A nanobody against a LysR-family transcriptional regulator from Vibrionaceae

The target is a transcriptional regulator of the LysR family from Vibrionaceae, and the sequence shown may be only one domain of it. LysR-type regulators are bacterial proteins that control genes by binding DNA.

Target sequence: MDKFDCLNVFIRTAQLGSFTATANALNLTQSAVSKKIAWLEQQVGFALFHRNSRKIALTPQGDEYAKHCEQVLTDMHTIETRLRGDRLTCEVSCDCLCPV

The binder is a nanobody, a single antibody domain, numbered here sequentially along the chain shown.

Starting design: QVQLVESGGGLVQAGDSLRLSCAASGRTSSLSAMAWFRQAPGKEREFVAAINWRSGSTYYADSVRGRFTISKDNAKNTVNLRMNSLKSEDTAIYYCAAKDESYYNYYFSDDMYDYWGQGTQVTVSS

Structures and outcomes alike are computed, not measured: a model predicts each interface and scores how binding should change.

In its predicted pose, the starting nanobody leans on its long third loop, CDR3. Tyr104 lies against target Phe19, Ser34, Ile37, Glu41, Phe49 and Arg51, and hydrogen-bonds to Glu41. Tyr106 covers target Phe19, His50, Ser53, Lys55 and Ile56, with a side-chain hydrogen bond to the backbone of His50. Between them, Asn105 pairs backbone to backbone with target Arg51 and hydrogen-bonds to Asn52. Nearby, Ser102 hydrogen-bonds to target Ser34, Tyr103 touches Ala38 and Arg51, Phe108 lies on Arg54, Asp111 bonds to Ser18 and Thr20, and Met112 rests on Phe19. From the framework, Asp62 forms a salt bridge with target Arg54, while Arg65 brings a like charge close to that same arginine. This design is the first reference.

1. What happens when two mutations enter the later part of CDR3 together, S109Y, which adds an aromatic ring, and D111L, which swaps an acid for a greasy side chain? Result: predicted binding is weaker, and the reference stays. Ser109 had only slight contact with target Arg54, Lys55 and Ile56, but Asp111 hydrogen-bonded to Ser18 and, through its backbone, to Thr20. The variant has no reliably predicted pose, so its new contacts cannot be read. One likely factor is that leucine's side chain cannot replace the hydrogen bond to Ser18, though the pair does not separate the two mutations.

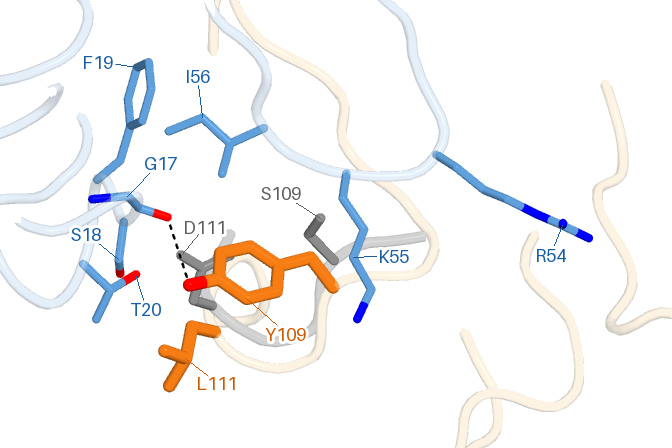
Close-up of S109Y and D111L near target Ser18, Phe19, Thr20, Arg54, Lys55 and Ile56, with the old side chains gray, the new ones orange and the target's residues blue. Here and below, any dashes link polar atoms that lie close in one sampled model; the text goes by what most predictions agree on, which may be fewer bonds.

2. How does the reference respond to E101H, early in CDR3, combined with N105Q, which lengthens an amide side chain in the middle of the loop? Result: the variant is strongly disfavored by the calculation and is not carried forward. Glu101 had no steady contact with the target. Asn105 had more to lose: a backbone pairing with target Arg51 and a hydrogen bond to Asn52. The model cannot place the variant with confidence. Glutamine keeps the polar group, so its extra length may be what fits badly here, but E101H came along and the cause remains open.

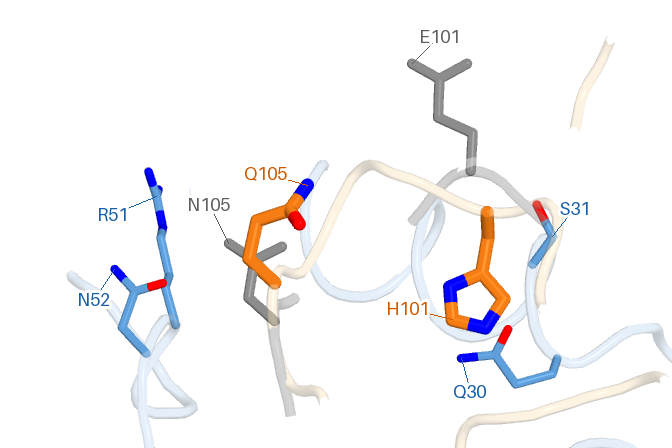
Close-up of E101H and N105Q, the variant laid onto the earlier design's pose, with target Gln30, Ser31, Arg51 and Asn52.

3. What if two neighboring tyrosines in CDR3 both become acids, through Y103D and Y104E? Result: the variant comes out behind in the prediction, so the reference is unchanged. Tyr103 had been touching target Ala38 and Arg51, while Tyr104 spread over Phe19, Ser34, Ile37, Glu41, Phe49 and Arg51. No dependable pose replaces those contacts. Losing two aromatic rings probably costs more than any attraction between the new acids and Arg51 returns, although the shares of the two mutations cannot be told apart.

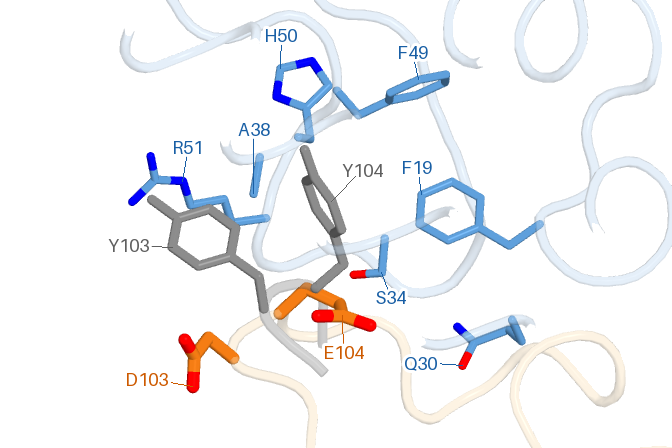
Close-up of Y103D and Y104E, the variant laid onto the earlier design's pose, with target Phe19, Gln30, Ser34, Ala38, Phe49, His50 and Arg51.

4. Does it matter if Ser102, near the start of CDR3, gains one methyl group through S102T? Result: predicted binding is stronger, and this variant becomes the reference. The contacts at the site itself would not suggest it: Ser102 hydrogen-bonded to target Ser34, whereas Thr102 has no steady contact. Elsewhere, Tyr107 gains backbone pairings with target Ser53 and Arg54, and Met112 loses its packing on Phe19. The new pairings may account for part of the gain, but how a mutation at 102 would bring them about is not clear.

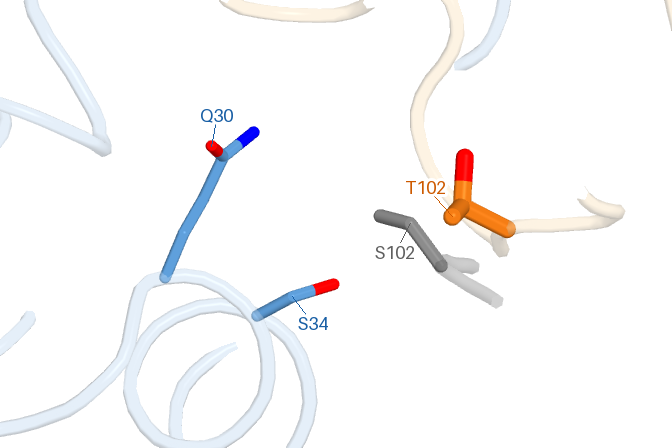
Close-up of S102T with target Gln30 and Ser34.

5. What is the effect of S109D and D111G together, which place an acid at 109 and remove one at 111? Result: the pair is computed to be favorable and is carried forward as the new reference. Ser109 had grazed target Arg54, and Asp111 had packed on Thr20 and hydrogen-bonded to it. Afterward Asp109 lies at the edge of Ser18 and Thr20, and Gly111 makes only slight contact with Thr20 and Gln30. Those contacts are no richer than before, so they do not explain the gain, and neither mutation can claim it alone.

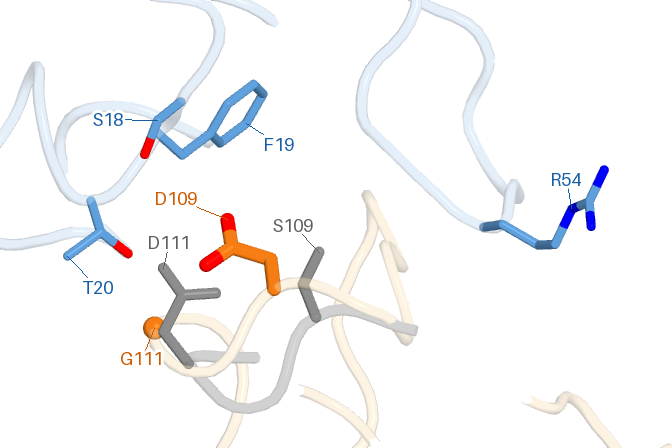
Close-up of S109D and D111G with target Ser18, Phe19, Thr20 and Arg54.

6. Tyr104 sits in the middle of CDR3; what does Y104D do on its own? Result: predicted binding is much weaker, and the reference holds. In the reference, Tyr104 packs on target Phe19, Ser34, Ile37, Ala38, Glu41, Phe49 and Arg51, and its side chain hydrogen-bonds to Glu41 and to the backbone of Ala38. The variant yields no trustworthy pose. Aspartate is small and negatively charged, so it likely cannot cover the same surface and may be repelled by Glu41.

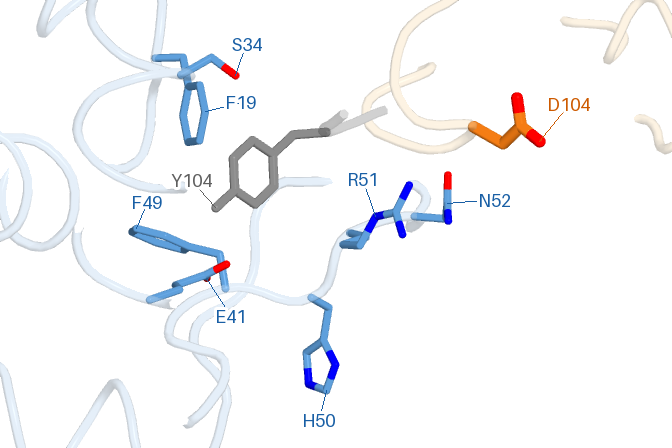
Close-up of Y104D, the variant laid onto the earlier design's pose, with target Phe19, Ser34, Glu41, Phe49, His50, Arg51 and Asn52.

7. Tyr106, two positions further along CDR3, has a lysine of the target nearby; how does the acid in Y106D fare? Result: the mutation is expected to reduce affinity greatly, so it is dropped. Tyr106 had been packing on target Phe19, Lys55 and Ile56 while its side chain hydrogen-bonded to the backbone of His50. With aspartate, the pose is no longer confidently predicted. An acid could in principle attract Lys55, but that does not appear to make up for the lost aromatic ring.

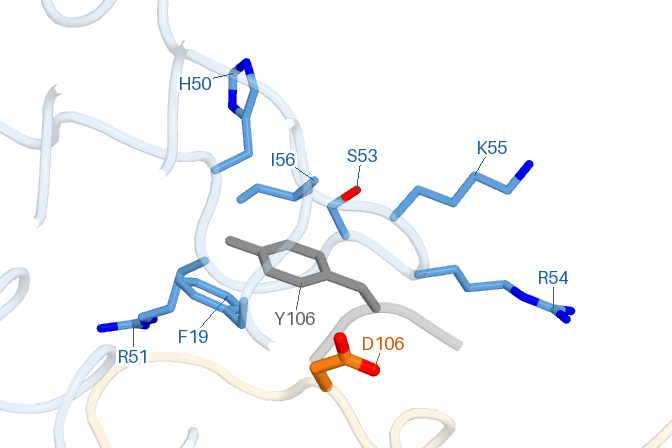
Close-up of Y106D with target Phe19, His50, Arg51, Ser53, Arg54, Lys55 and Ile56.

8. What follows when the large ring of Phe108 in CDR3 is cut back to a methyl group by F108A? Result: the variant comes out ahead in the prediction and becomes the reference. Phe108 packed on target Arg54 and Lys55 and paired with Arg54 through its backbone. Ala108 keeps that pairing and still touches Arg54, giving up only Lys55. Meanwhile Phe47 in the framework and Tyr59 in CDR2 now pack on Arg54, perhaps because the smaller side chain leaves them room.

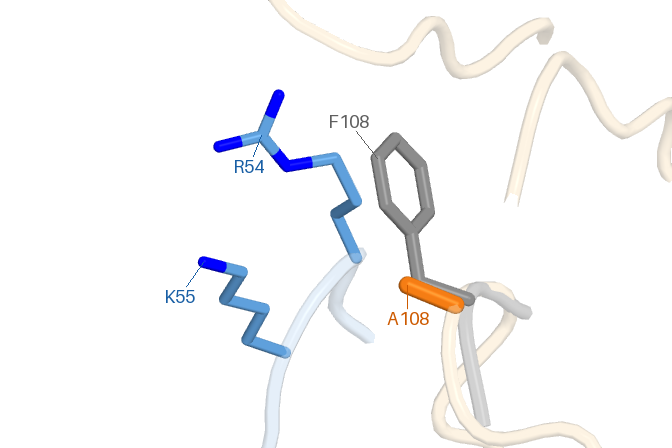
Close-up of F108A with target Arg54 and Lys55.

9. Can aromatic residues stand in for each other when Y103F and Y104W are made together? Result: the variant is strongly disfavored by the calculation, and the reference remains. Phe103 keeps its packing on target Arg51 but loses Ala38 and the backbone hydrogen bond to Arg51. Trp104 touches all seven residues that Tyr104 touched, yet both of its side-chain hydrogen bonds, to Glu41 and to the backbone of Ala38, are gone. Packing alone therefore seems insufficient at this site, though the pair does not show which mutation costs more.

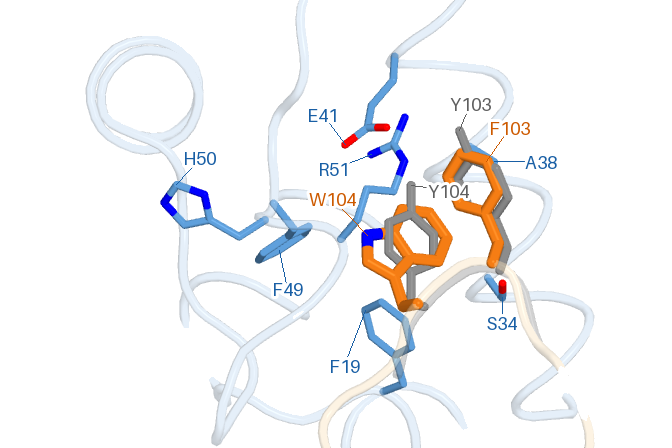
Close-up of Y103F and Y104W with target Phe19, Ser34, Ala38, Glu41, Phe49, His50 and Arg51.

10. If position 106 receives a polar side chain without charge, as in Y106N, what is the outcome? Result: predicted binding is again far weaker, and the mutation is not kept. The contacts at stake are the same as for Y106D: packing on target Phe19, Lys55 and Ile56, and the bond to the backbone of His50. No firm pose is predicted. Since the charged and uncharged replacements both fail, loss of the aromatic ring is the simplest shared explanation.

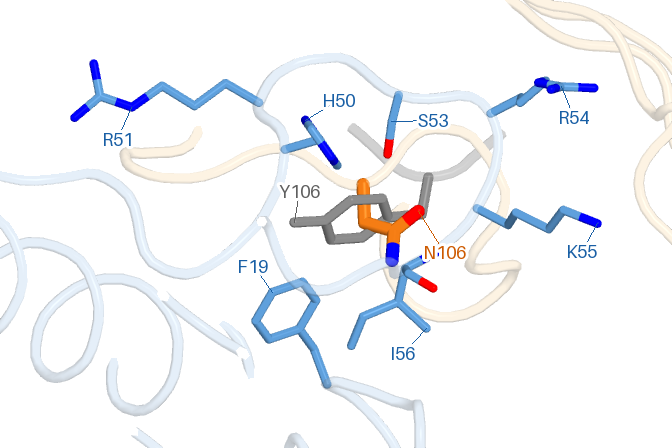
Close-up of Y106N with target Phe19, His50, Arg51, Ser53, Arg54, Lys55 and Ile56.

11. Ala108 now faces target Arg54; what does a slightly larger, polar side chain bring in A108T? Result: the mutation is computed to be unfavorable, and alanine stays in the reference. On contacts alone this is surprising. Thr108 keeps the backbone pairing with Arg54, adds a side-chain hydrogen bond to that residue's backbone, and reaches Lys55; Tyr107 also gains packing on Ser53. On the other side, Phe47 no longer packs on Arg54. That loss may contribute, but the contacts do not settle the matter.

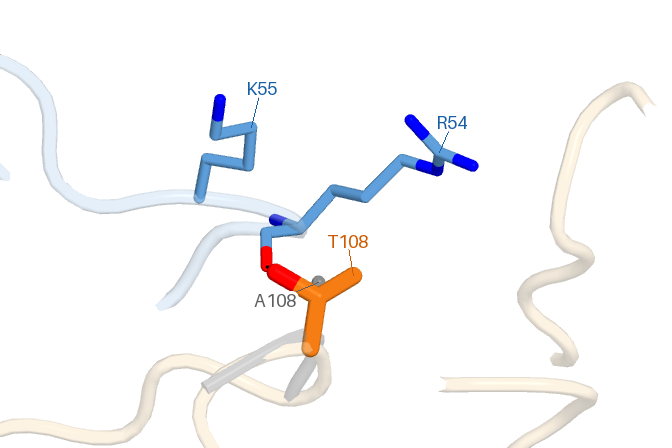
Close-up of A108T with target Arg54 and Lys55.

12. How do Y59H in CDR2 and Y104M in CDR3 perform as a pair? Result: the variant falls far behind in the prediction, leaving the reference in place. Tyr59 had packed on target Ser53 and Arg54, and Tyr104 held its broad patch along with the hydrogen bonds to Glu41 and the backbone of Ala38. The model offers no confident pose to compare. Methionine is greasy and flexible but lacks both the ring and the hydroxyl of tyrosine, which may matter here, while the share due to Y59H is unknown.

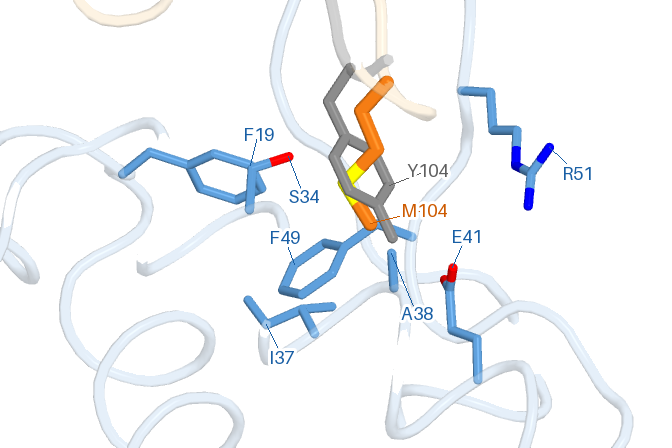
Close-up of Y104M with target Phe19, Ser34, Ile37, Ala38, Glu41, Phe49 and Arg51.

13. Met112 is near the end of CDR3; what does M112T, a shorter and more polar choice, do? Result: it is expected to reduce affinity by a large margin, and methionine is retained. At the site, almost nothing changes: both side chains make only slight contact with target Thr20 and Gln30. Tyr59 does lose its packing on Arg54. That seems a small change for so large a predicted drop, and the contacts do not explain the rest.

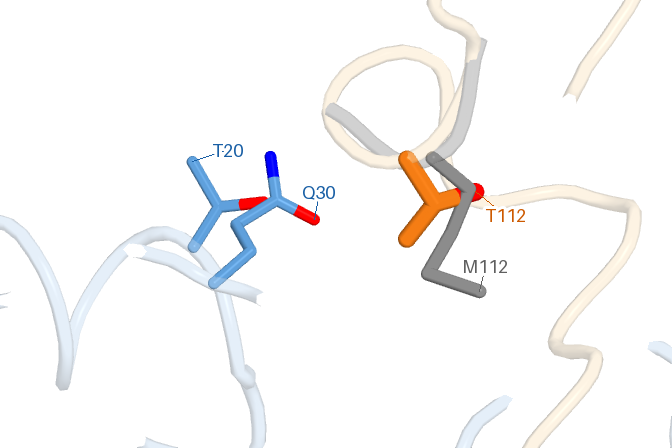
Close-up of M112T with target Thr20 and Gln30.

14. What becomes of Asn105, in mid-CDR3, when N105Y puts a bulky ring in its place? Result: the calculation strongly disfavors the variant, and asparagine stays. Asn105 pairs backbone to backbone with target Arg51 and Ser53, and it both hydrogen-bonds to Asn52 and packs on it. None of this can be confirmed in the variant, whose pose is uncertain. Tyrosine is much larger than asparagine, so it may simply not fit in this spot.

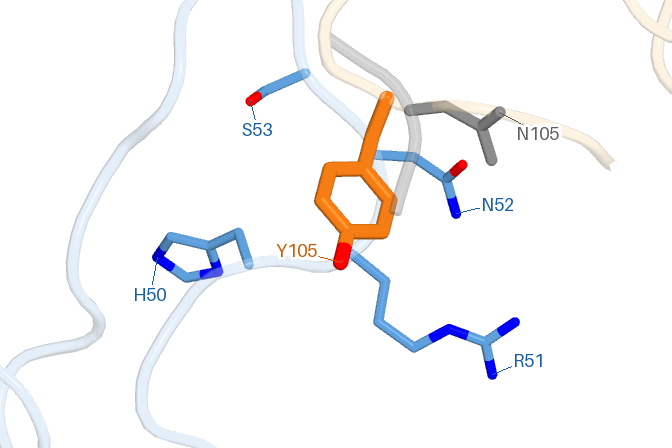
Close-up of N105Y, the variant laid onto the earlier design's pose, with target His50, Arg51, Asn52 and Ser53.

15. And if the side chain at 105 is removed altogether, by N105G? Result: predicted binding is much weaker here too, so the reference does not change. Glycine has no side chain with which to bond to target Asn52 or pack on it, and the backbone pairings with Arg51 and Ser53 are no longer confidently placed. The missing polar group is a likely reason, perhaps helped by the added flexibility that glycine gives a loop.

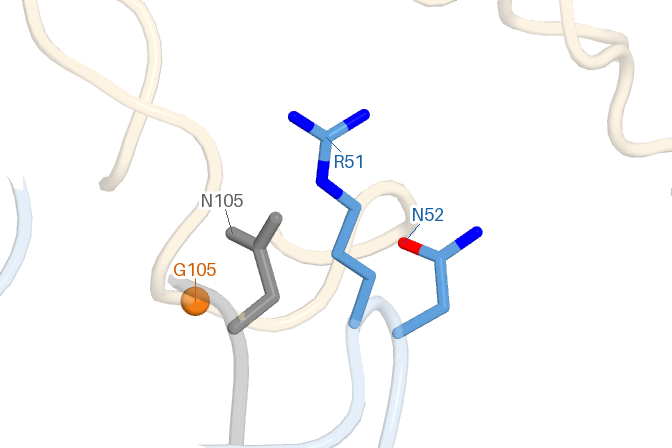
Close-up of N105G with target Arg51 and Asn52.

16. Leucine is close to asparagine in size but greasy; how does N105L compare? Result: the variant comes out behind in the prediction, plainly though not drastically, and is set aside. Leu105 keeps the backbone pairings with target Arg51 and Ser53 but loses the hydrogen bond to Asn52 and the packing there. Lys99 gains a hydrogen bond to Gln30 and Tyr107 packs on Ser53 and Arg54, while Phe47 and Tyr59 leave Arg54. The lost polar contact with Asn52 probably counts against it.

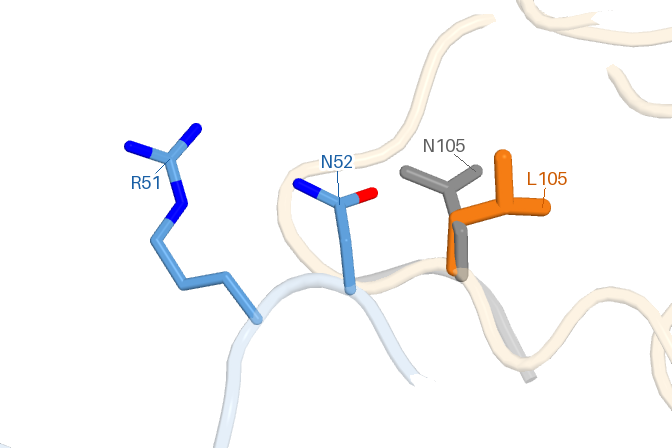
Close-up of N105L with target Arg51 and Asn52.

17. Does a branched greasy side chain do any differently at the same position, in N105I? Result: this mutation is also computed to be unfavorable, and asparagine remains in the reference. As with leucine, the backbone pairings with target Arg51 and Ser53 survive and the side-chain contacts with Asn52 disappear. Lys99 bonds to Gln30 and Tyr107 packs on Asn52 and Ser53, but Tyr103 loses its backbone hydrogen bond to Arg51. The shared loss at Asn52 again fits the result.

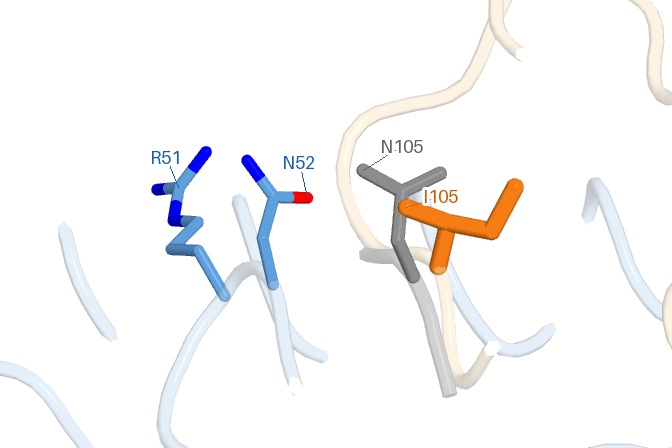
Close-up of N105I with target Arg51 and Asn52.

18. What do Y104L and A108V, two greasy replacements in CDR3, do together? Result: predicted binding is far weaker, and neither mutation is carried forward. Tyr104 stood to lose its wide packing and two hydrogen bonds, and Ala108 its pairing with target Arg54; the variant's pose is too uncertain to show what survives. Leucine cannot form tyrosine's side-chain hydrogen bonds, a plausible cost, but the part played by A108V is not isolated.

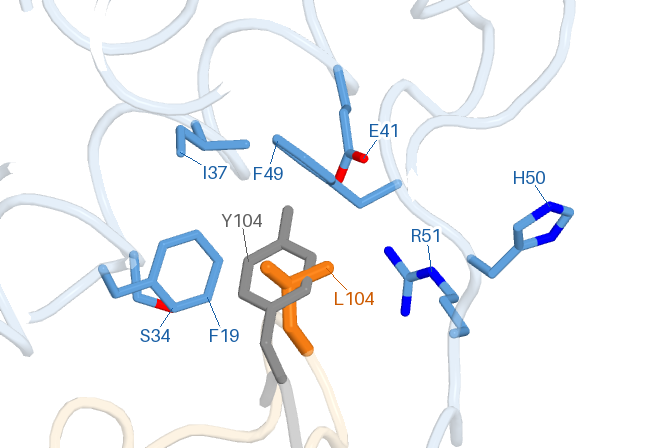
Close-up of Y104L with target Phe19, Ser34, Ile37, Glu41, Phe49, His50 and Arg51.

19. Finally, how do two glutamines fare, in Y104Q and A108Q? Result: the pair is heavily disfavored by the calculation, and the reference stands. Gln104 keeps only packing on target Phe19 and a hydrogen bond to Ser34. Gln108 gains a hydrogen bond to Arg54 and reaches Lys55, and Asp109 bonds to Thr20, while Tyr106 loses Lys55. The new polar contacts apparently do not repay the surface given up at 104, though the two mutations were not tested apart.

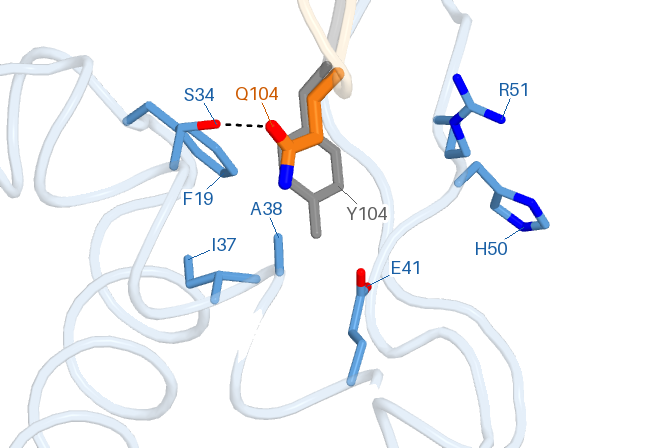
Close-up of Y104Q with target Phe19, Ser34, Ile37, Ala38, Glu41, His50 and Arg51.

The best design overall is therefore the reference left by F108A. It carries S102T, F108A, S109D and D111G, and its predicted binding is far stronger than that of the starting design.

Final design: QVQLVESGGGLVQAGDSLRLSCAASGRTSSLSAMAWFRQAPGKEREFVAAINWRSGSTYYADSVRGRFTISKDNAKNTVNLRMNSLKSEDTAIYYCAAKDETYYNYYADDGMYDYWGQGTQVTVSS

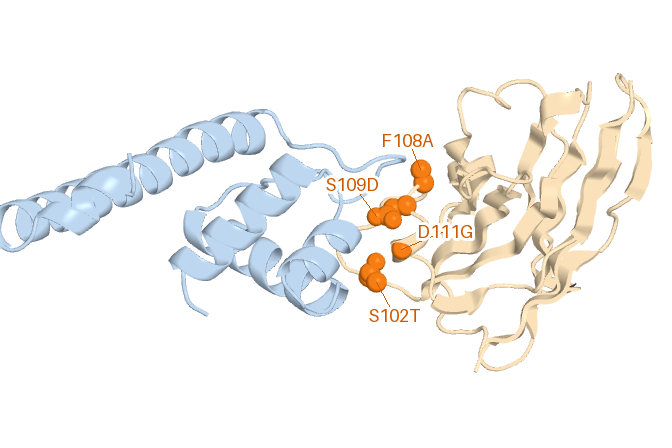
The whole final complex, with the target pale blue, the binder pale orange and the side chains that differ from the start shown as orange spheres.

What does this target want from a binder? The predictions favor a CDR3 that lays two tyrosines against the groove between the target's helices and its loop from Phe49 to Ile56. Position 104 carries the widest contact and calls for a ring that also hydrogen-bonds; every replacement tried there lost, although only aspartate was tested alone. Position 106 likewise favors tyrosine over small polar or acidic side chains. Position 105, between them, suits asparagine, whose side chain meets target Asn52; greasy residues cost less than glycine or tyrosine but still lose. At 108, small is best: alanine beats phenylalanine and threonine beside target Arg54, while valine and glutamine failed only in company with changes at 104. Threonine at 102 is favored over serine, and methionine at 112 over threonine, for reasons the contacts leave largely open. Aspartate at 109 with glycine at 111 is favored as a pair. The things to avoid are acids in place of the central tyrosines, bulk at 105 or 108, and the assumption that an extra hydrogen bond always improves predicted binding.